# Editing an antibody Fv against a Bacteroidales DUF3791 protein

A tryptophan on one of the target's helices, touched by both antibody chains, is the landmark of this site. The target is a DUF3791 domain-containing protein from Bacteroidales, possibly a single domain of it. Every structure and every verdict on binding here is computed, not measured.

Target sequence: MEQVGYNNIHLAIMAIEKGAKMMNVPSKNMYMRLKKQGLIHNFLLPYYEELHTQSSDWVARTTVETLKNWEMAQ

Starting Fv: VH: EVQLVESGPGLVKPSETLSLTCTVSRFSVSGQYWTWIRQPPGKGLEWIGGIRYGKKALYSSWAKSRVTISVDTSKNQFSLKLSSVTAADTAVYYCARVIYLSRTKLYFFDLWGQGTLVTVSS VL: DIQMTQSPSSLSASVGDRVTITCQSIKSSLIRISGWYQQKPGKAPKLLIYETSKLQSGVPSRFSGSGSGTDFTLTISSLQPEDFATYYCAGEHFTTREYTFGQGTKVEIK

Co-folded model of the target and the binder:
Amino acid sequence: MEQVGYNNIHLAIMAIEKGAKMMNVPSKNMYMRLKKQGLIHNFLLPYYEELHTQSSDWVARTTVETLKNWEMAQ
Amino acid sequence: EVQLVESGPGLVKPSETLSLTCTVSRFSVSGQYWTWIRQPPGKGLEWIGGIRYGKKALYSSWAKSRVTISVDTSKNQFSLKLSSVTAADTAVYYCARVIYLSRTKLYFFDLWGQGTLVTVSS
Amino acid sequence: DIQMTQSPSSLSASVGDRVTITCQSIKSSLIRISGWYQQKPGKAPKLLIYETSKLQSGVPSRFSGSGSGTDFTLTISSLQPEDFATYYCAGEHFTTREYTFGQGTKVEIK
Repeated sequence: MEQVGYNNIHLAIMAIEKGAKMMNVPSKNMYMRLKKQGLIHNFLLPYYEELHTQSSDWVARTTVETLKNWEMAQ
Repeated sequence: EVQLVESGPGLVKPSETLSLTCTVSRFSVSGQYWTWIRQPPGKGLEWIGGIRYGKKALYSSWAKSRVTISVDTSKNQFSLKLSSVTAADTAVYYCARVIYLSRTKLYFFDLWGQGTLVTVSS
Repeated sequence: DIQMTQSPSSLSASVGDRVTITCQSIKSSLIRISGWYQQKPGKAPKLLIYETSKLQSGVPSRFSGSGSGTDFTLTISSLQPEDFATYYCAGEHFTTREYTFGQGTKVEIK
């Protein structure tokens, strides 16, 4: 019926795994930090249309930068 | 009730530093986020940056290299310094109070000063 | 650089008209549009709408905001003489937290 959920989740997993490598942390650490900031449900999943047109490196770098900025804002 | 008043020189020479102060009355400067916005004559609004006491200031991308925003709790003021000004920096400068919504992380400017015109001219 | 575009940039309307102003961010910009400001000549801007659709205290109920994603609308259901002003949408970049304004929509008599 609807395929949006699979693609959105795949993009989010790629961003988490690649972002974790960029930050030199385990993927679980990256996931938990993103989740704590609400960046899974308020960024990675709902902004699929904007994100999927970009390179995986760009998406990962943007995710890392967003996480750092949101953690600093507390 | 709560009032914000911009003050500083109305005329600044090119290449010098524009320096403005916002005086906050009937509210502690240390309890809120504060921001500077400018508006060139006949043009739209342009956000400069914002600050909360004890936190790192946030700047627009064009402002990062030339702007410093700071808070003086003893005078209940916050300030703007913009270095190396040109004619393009001629504008009305506003200070404003920021309402920050921690759940959504959105912010808005609910209280504004009257604005002060700064002209950059030889 | 302009990251949000308001439409129209100006309009002429009569008292009693329904006025609609739209604000659109660039698709790849990651801008979260959420607020509207009113500015009358010679005056500071005034917050009208925050969190997309919430009216600031003291704002008449003829003003309403709506929208989602990259498309947002300010509506004045019955234009009054005091509503002739310039209107700005506002939002922030999701990653950098940089705040930005649309270019403005001037609402004029007639």

HC and LC mark the binder's heavy and light chains, each numbered sequentially. Residues without either label belong to the target.

## HC K105->F and LC T95->G

HC K105, in CDR-H3, hydrogen-bonds to Q37 and rests against W70. LC T95, in CDR-L3, lies against T62, E65 and T66, hydrogen-bonding to T66 and, through backbone, to N69.

The computed guess is that the pair weakens binding. No reliable pose emerges. Both edits remove a hydrogen-bonding side chain, so either could be responsible.

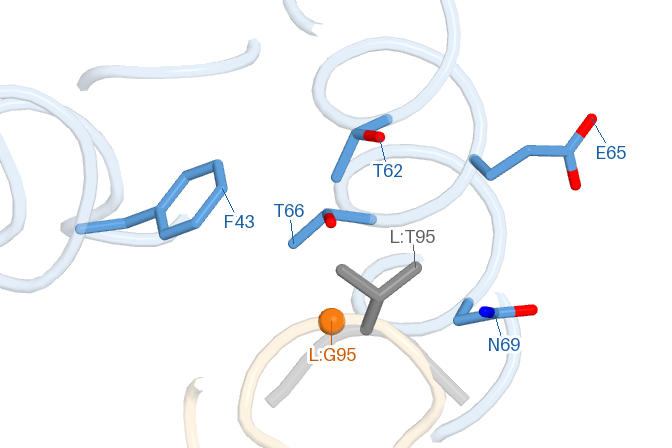
LC T95->G near F43, T62, E65, T66 and N69, with the old side chain gray, the new one orange and target residues blue. These views use one predicted model apiece and draw its polar contacts as dashes; only those that persist from model to model count as bonds in the text.

## LC S28->D and LC T95->N

LC S28, in CDR-L1, has no lasting target contact, while LC T95 bonds to T66 and N69.

According to the prediction, this variant binds worse than the starting design. Its placement is uncertain. Asparagine stays polar but lacks threonine's branched shape, which may matter, as may the added negative charge.

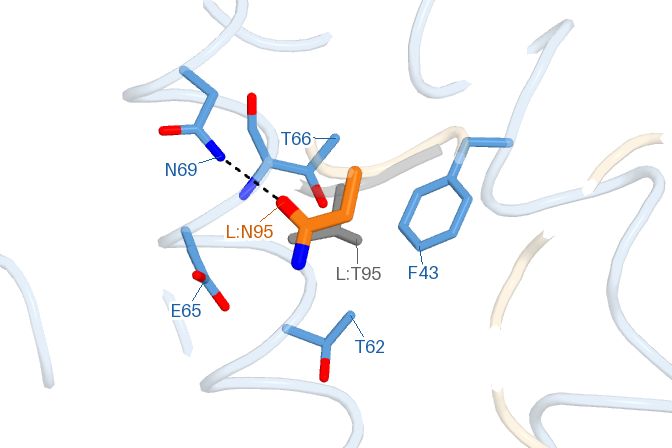
LC T95->N near T62, E65, T66 and N69.

## HC Y33->N and LC T96->D

HC Y33, in CDR-H1, only grazes A73, and LC T96, in CDR-L3, only grazes N69.

There is reason to expect binding to be neither stronger nor weaker. HC N33 leaves the target, and LC D96 still brushes N69. New contacts from HC R52 and LC L30 may offset lost packing between LC T95 and T66. The starting design stays.

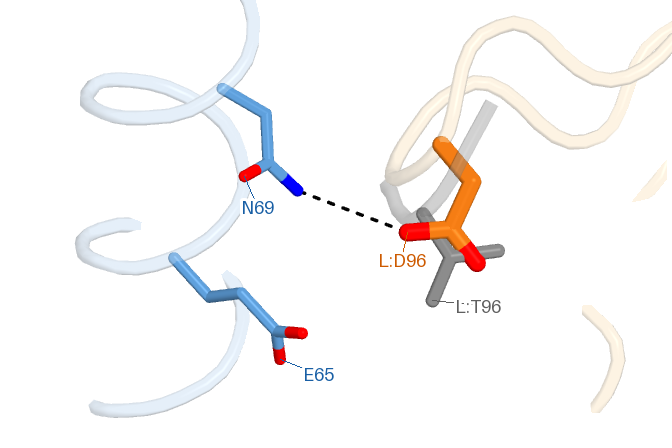
LC T96->D near E65 and N69.

## LC T95->I

LC T95 sits against T62, E65 and T66, with a hydrogen bond to T66.

With isoleucine in place, the binder is predicted to underperform the starting design. No dependable pose forms. Isoleucine keeps the branching but is larger and has no hydroxyl, which this version of the loop may not accommodate.

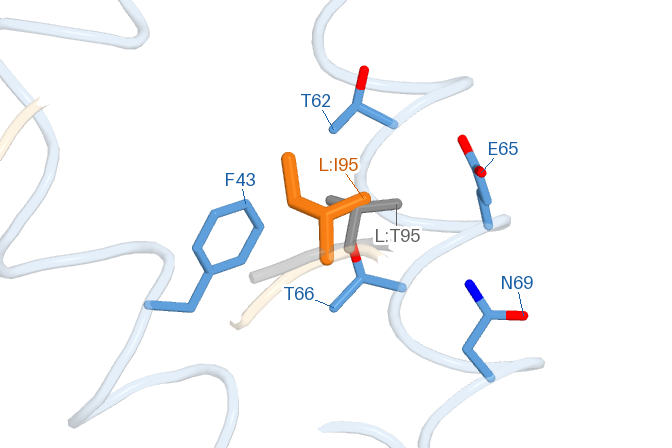
LC T95->I near F43, T62, E65 and T66.

## LC F94->W

LC F94, in CDR-L3, nestles among N42, F43, Y47 and W70, with a backbone hydrogen bond to W70.

The modelled expectation is that the edit strengthens binding. LC W94 keeps those contacts, reaches L39 and hydrogen-bonds to Y47. The larger ring, with its NH donor, probably fills this aromatic patch more fully. This becomes the best design so far.

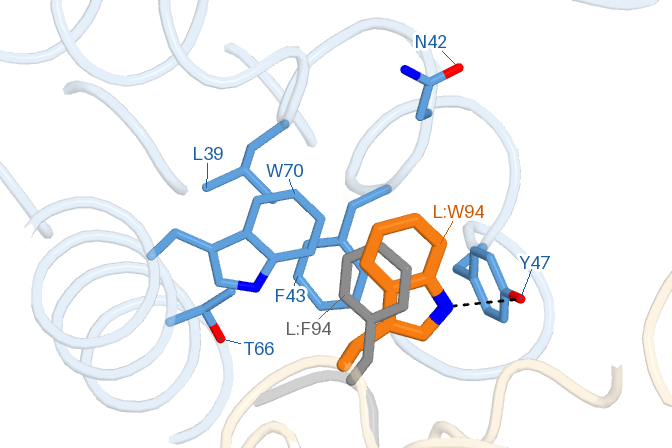
LC F94->W among L39, N42, F43, Y47 and W70.

## LC W94->V and LC T95->I

LC W94 spans L39, N42, F43, Y47 and W70. LC T95 now lies against E65 and T66 and retains its hydrogen bonds.

The prediction has this variant binding better than the best design so far. LC V94 touches F43 and Y47, LC I95 covers F43, T62 and E65, and the backbone bonds to W70 and N69 survive. HC K55 gains a bond to the Q74 backbone.

Since isoleucine fares poorly beside LC F94, the smaller valine may make room for it against F43. Valine is not tested alone, and the edits carry forward together.

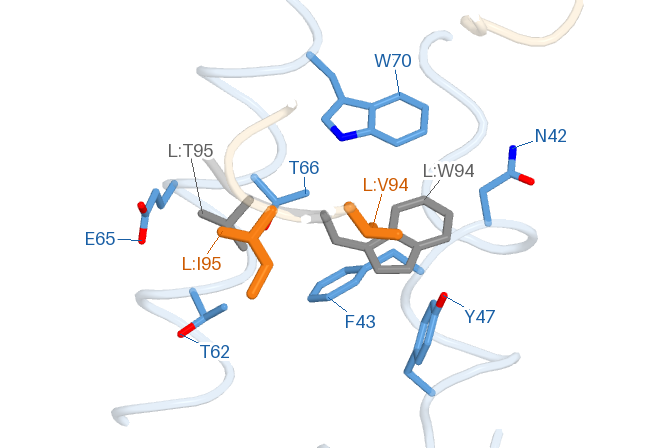
LC W94->V and LC T95->I near F43, Y47, T62, E65 and W70.

## LC L30->F and LC R97->H

LC L30, in CDR-L1, leans on Y47. LC R97, in CDR-L3, lies along N69 and W70.

There are grounds to expect weaker binding from this pair. LC F30 touches F43, Y47 and L51, LC H97 trades N69 for A73, and the HC K55 bond disappears. Histidine may lack the reach or charge that suits this spot, though neither edit is isolated.

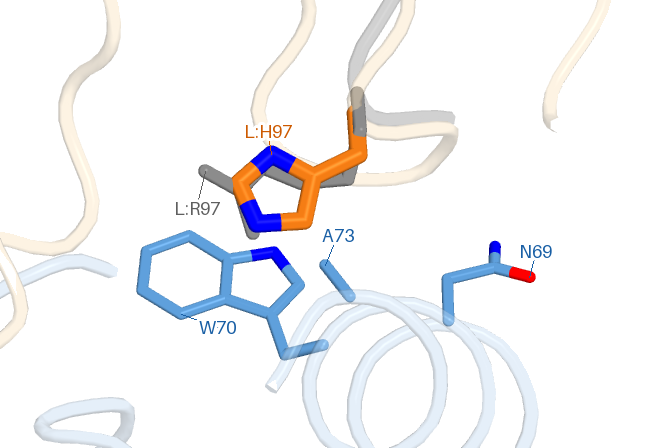
LC R97->H near N69, W70 and A73.

## HC K56->P

HC K56, in CDR-H2, rests on M72.

With proline in place, the binder is predicted to match the best design so far. HC P56 has no persistent target contact, suggesting that the M72 contact contributes little. The edit is not kept.

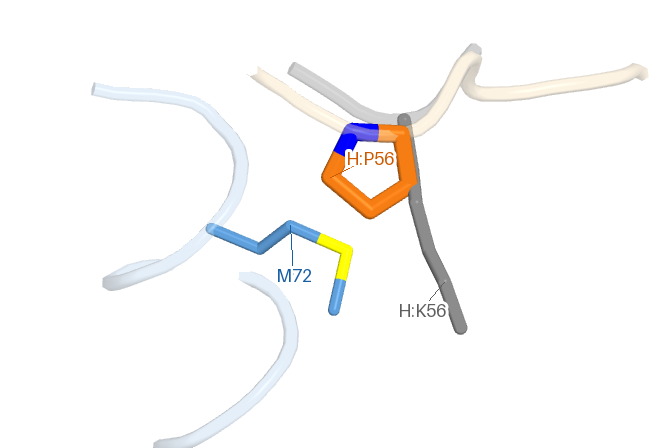
HC K56->P near M72.

## HC Y33->D

HC Y33 now hydrogen-bonds to the backbone of A73.

The computed guess is that aspartate weakens binding. HC D33 loses touch with the target, although HC R52 gains bonds to the A73 and Q74 backbone and HC Y100 meets A73. The contacts do not readily explain the drop, but a negative charge near the target's C-terminus may be unfavorable.

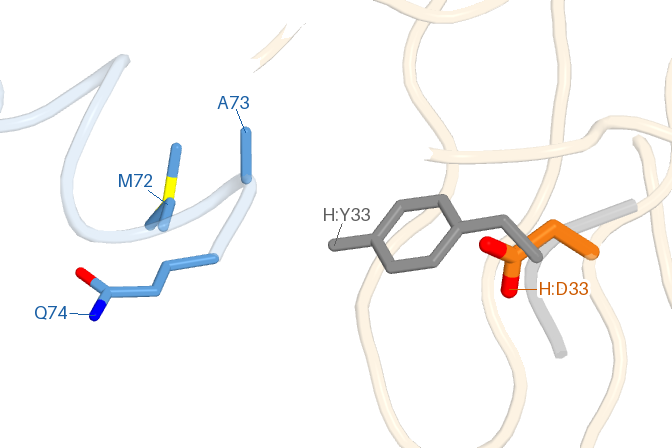
HC Y33->D near M72, A73 and Q74.

## LC S29->K and LC L30->F

LC S29, in CDR-L1, makes no regular contact, and LC L30 touches Y47.

According to the prediction, this variant binds far better than the best design so far. LC K29 lies against E50, while LC F30 spreads across F43, Y47, E50, L51 and W58. LC K27 lets go of P46, Y47 and E50, LC V94 meets W70, and HC R103 gains a backbone bond to N42.

Lysine plausibly complements the acidic E50 while the ring fills a hydrophobic patch. Phenylalanine also appears in the less successful pairing with LC H97, so it cannot take sole credit. Both edits carry forward.

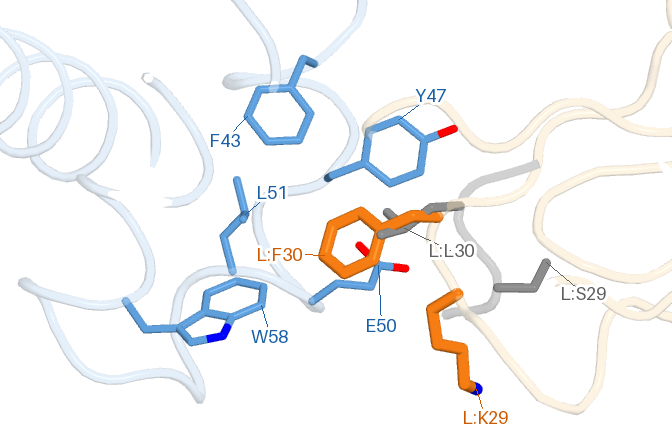
LC L30->F and LC S29->K near F43, Y47, E50, L51 and W58.

## HC R103->T

HC R103, in CDR-H3, makes a backbone hydrogen bond to N42.

There is reason to expect essentially unchanged binding. HC T103 makes the same bond, so the side chain probably matters little. Arginine stays.

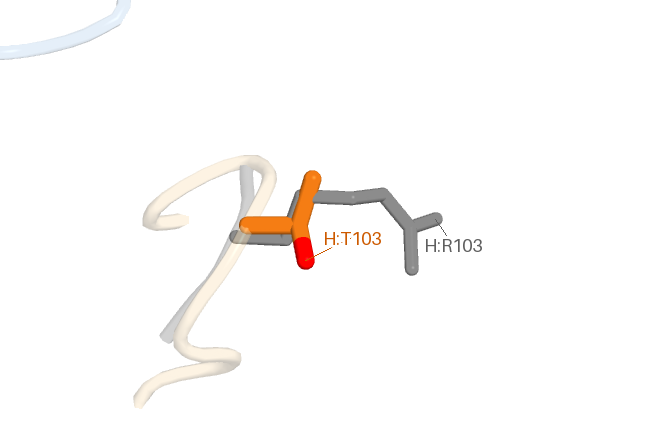
HC R103->T, with no target residue near enough to draw.

## LC I31->F

LC I31, in CDR-L1, just brushes Y47.

With phenylalanine in place, predicted binding is level with the best design so far. LC F31 gains a backbone bond to Y47 while HC Y33 loses its bond to A73, perhaps an even trade. Isoleucine stays.

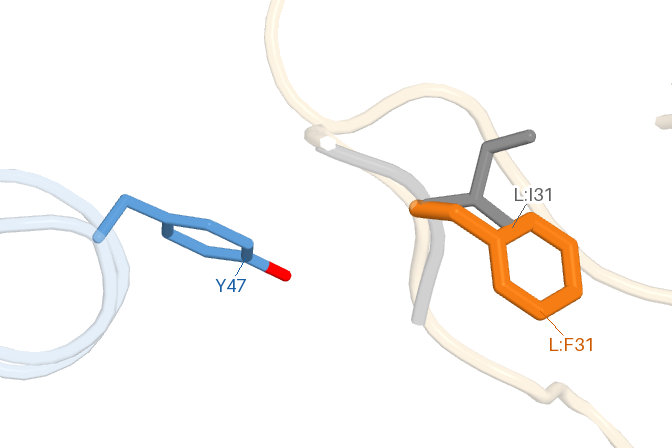
LC I31->F near Y47.

## HC Y100->L and LC I95->L

HC Y100, in CDR-H3, grazes A73. LC I95 covers F43, T62 and E65 and has a backbone bond to N69.

The modelled expectation is that the pair weakens binding. HC L100 leaves the target, and LC L95 loses E65. LC R32 and LC V94 stop packing against W70, and the HC Y33 bond goes. Leucine's different branching may unsettle CDR-L3, but the HC edit could also contribute.

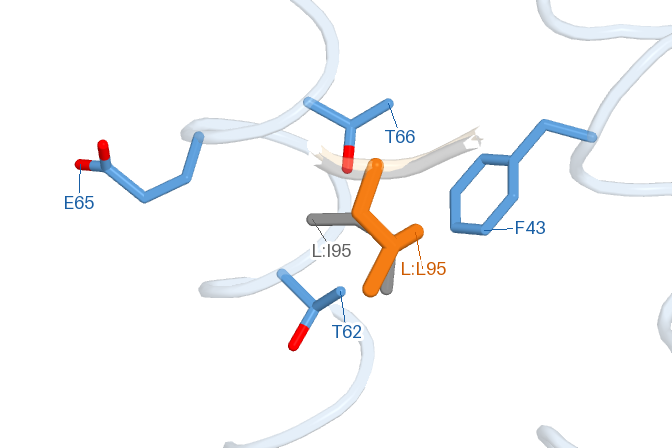
LC I95->L near F43, T62, E65 and T66.

## HC K56->V and LC I95->N

HC K56 now scarcely touches M72, while LC I95 packs against F43, T62 and E65.

The prediction has this variant binding far worse than the best design so far. HC V56 is out of contact. LC N95 keeps the N69 bond but packs only against T66, and CDR-L1 rearranges its contacts, with LC K29 losing E50. Because proline is tolerated at HC 56, the likelier cause is lost hydrophobic packing at LC 95.

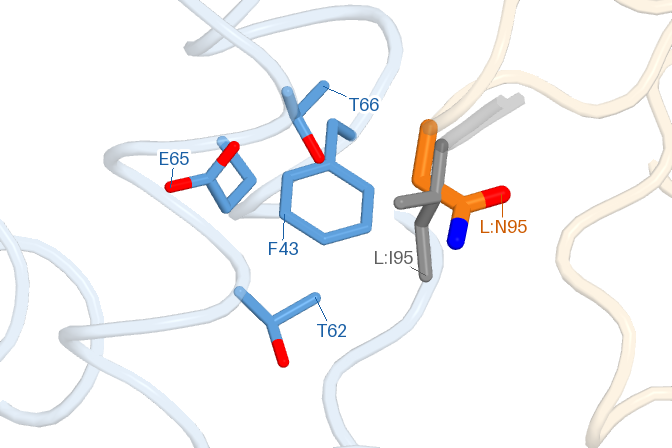
LC I95->N near F43, T62, E65 and T66.

## HC L101->R and LC I31->V

HC L101, in CDR-H3, has no stable contact, and LC I31 brushes Y47.

There are grounds to expect much the same binding. HC R101 also stays clear of the target, and LC V31 gains a backbone bond to Y47. Both side chains appear peripheral, and neither edit is kept.

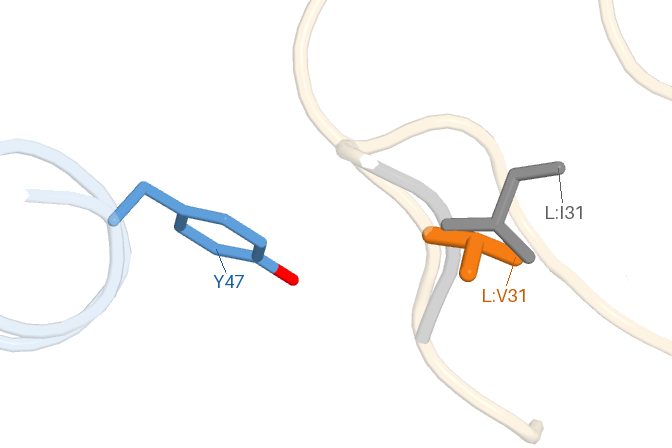
LC I31->V near Y47.

## HC Y100->I and LC I31->V

HC Y100 lightly touches A73, as LC I31 does Y47.

With both edits in place, the binder is predicted to match the best design so far. HC I100 still grazes A73, and LC V31 again bonds to Y47. The aromatic ring at HC 100 seems dispensable, but the pair is not adopted.

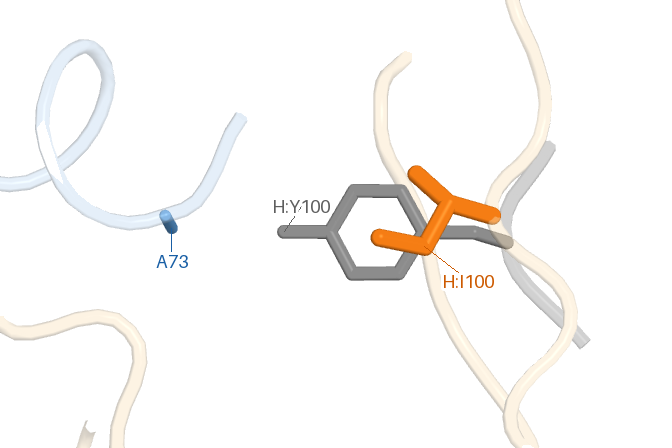
HC Y100->I near A73.

## The best design and what the target wants

The best design overall carries LC S29->K, LC L30->F, LC F94->V and LC T95->I. It is predicted to bind far better than the start, with a confidently modelled interface.

Final Fv: VH: EVQLVESGPGLVKPSETLSLTCTVSRFSVSGQYWTWIRQPPGKGLEWIGGIRYGKKALYSSWAKSRVTISVDTSKNQFSLKLSSVTAADTAVYYCARVIYLSRTKLYFFDLWGQGTLVTVSS VL: DIQMTQSPSSLSASVGDRVTITCQSIKSKFIRISGWYQQKPGKAPKLLIYETSKLQSGVPSRFSGSGSGTDFTLTISSLQPEDFATYYCAGEHVITREYTFGQGTKVEIK

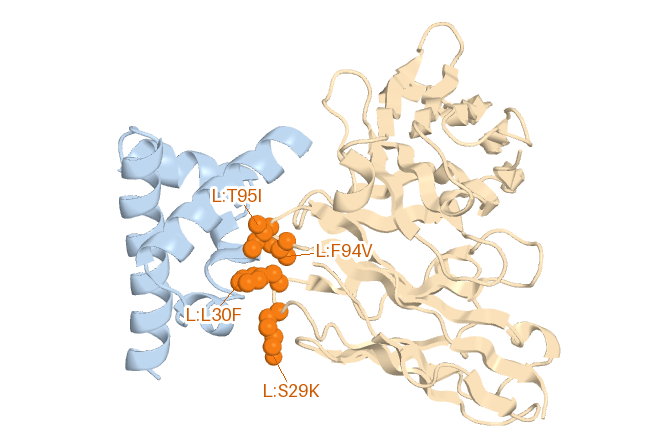
The final complex, with the target pale blue, the binder pale orange and side chains that differ from the start as orange spheres.

The predictions favor an interface carried by CDR-L1 and CDR-L3. In CDR-L1, they favor lysine at LC 29 beside E50, together with an aromatic ring at LC 30 against F43, Y47, L51 and W58. In CDR-L3, they favor a compact valine at LC 94 paired with isoleucine at LC 95, sharing F43 and holding backbone bonds to W70 and N69.

Long basic side chains at LC 32, LC 97 and HC 105 surround W70 and seem worth retaining, though none is tested alone. HC 31 aside, which is untested, the edits at HC 56, 100, 101 and 103 and LC 31 suggest that these positions tolerate change without a predicted gain.

The predictions discourage aspartate at HC 33 and isoleucine at LC 95 beside phenylalanine at LC 94. Glycine, asparagine and leucine at LC 95 appear only in paired edits predicted to weaken binding, so they are also best avoided.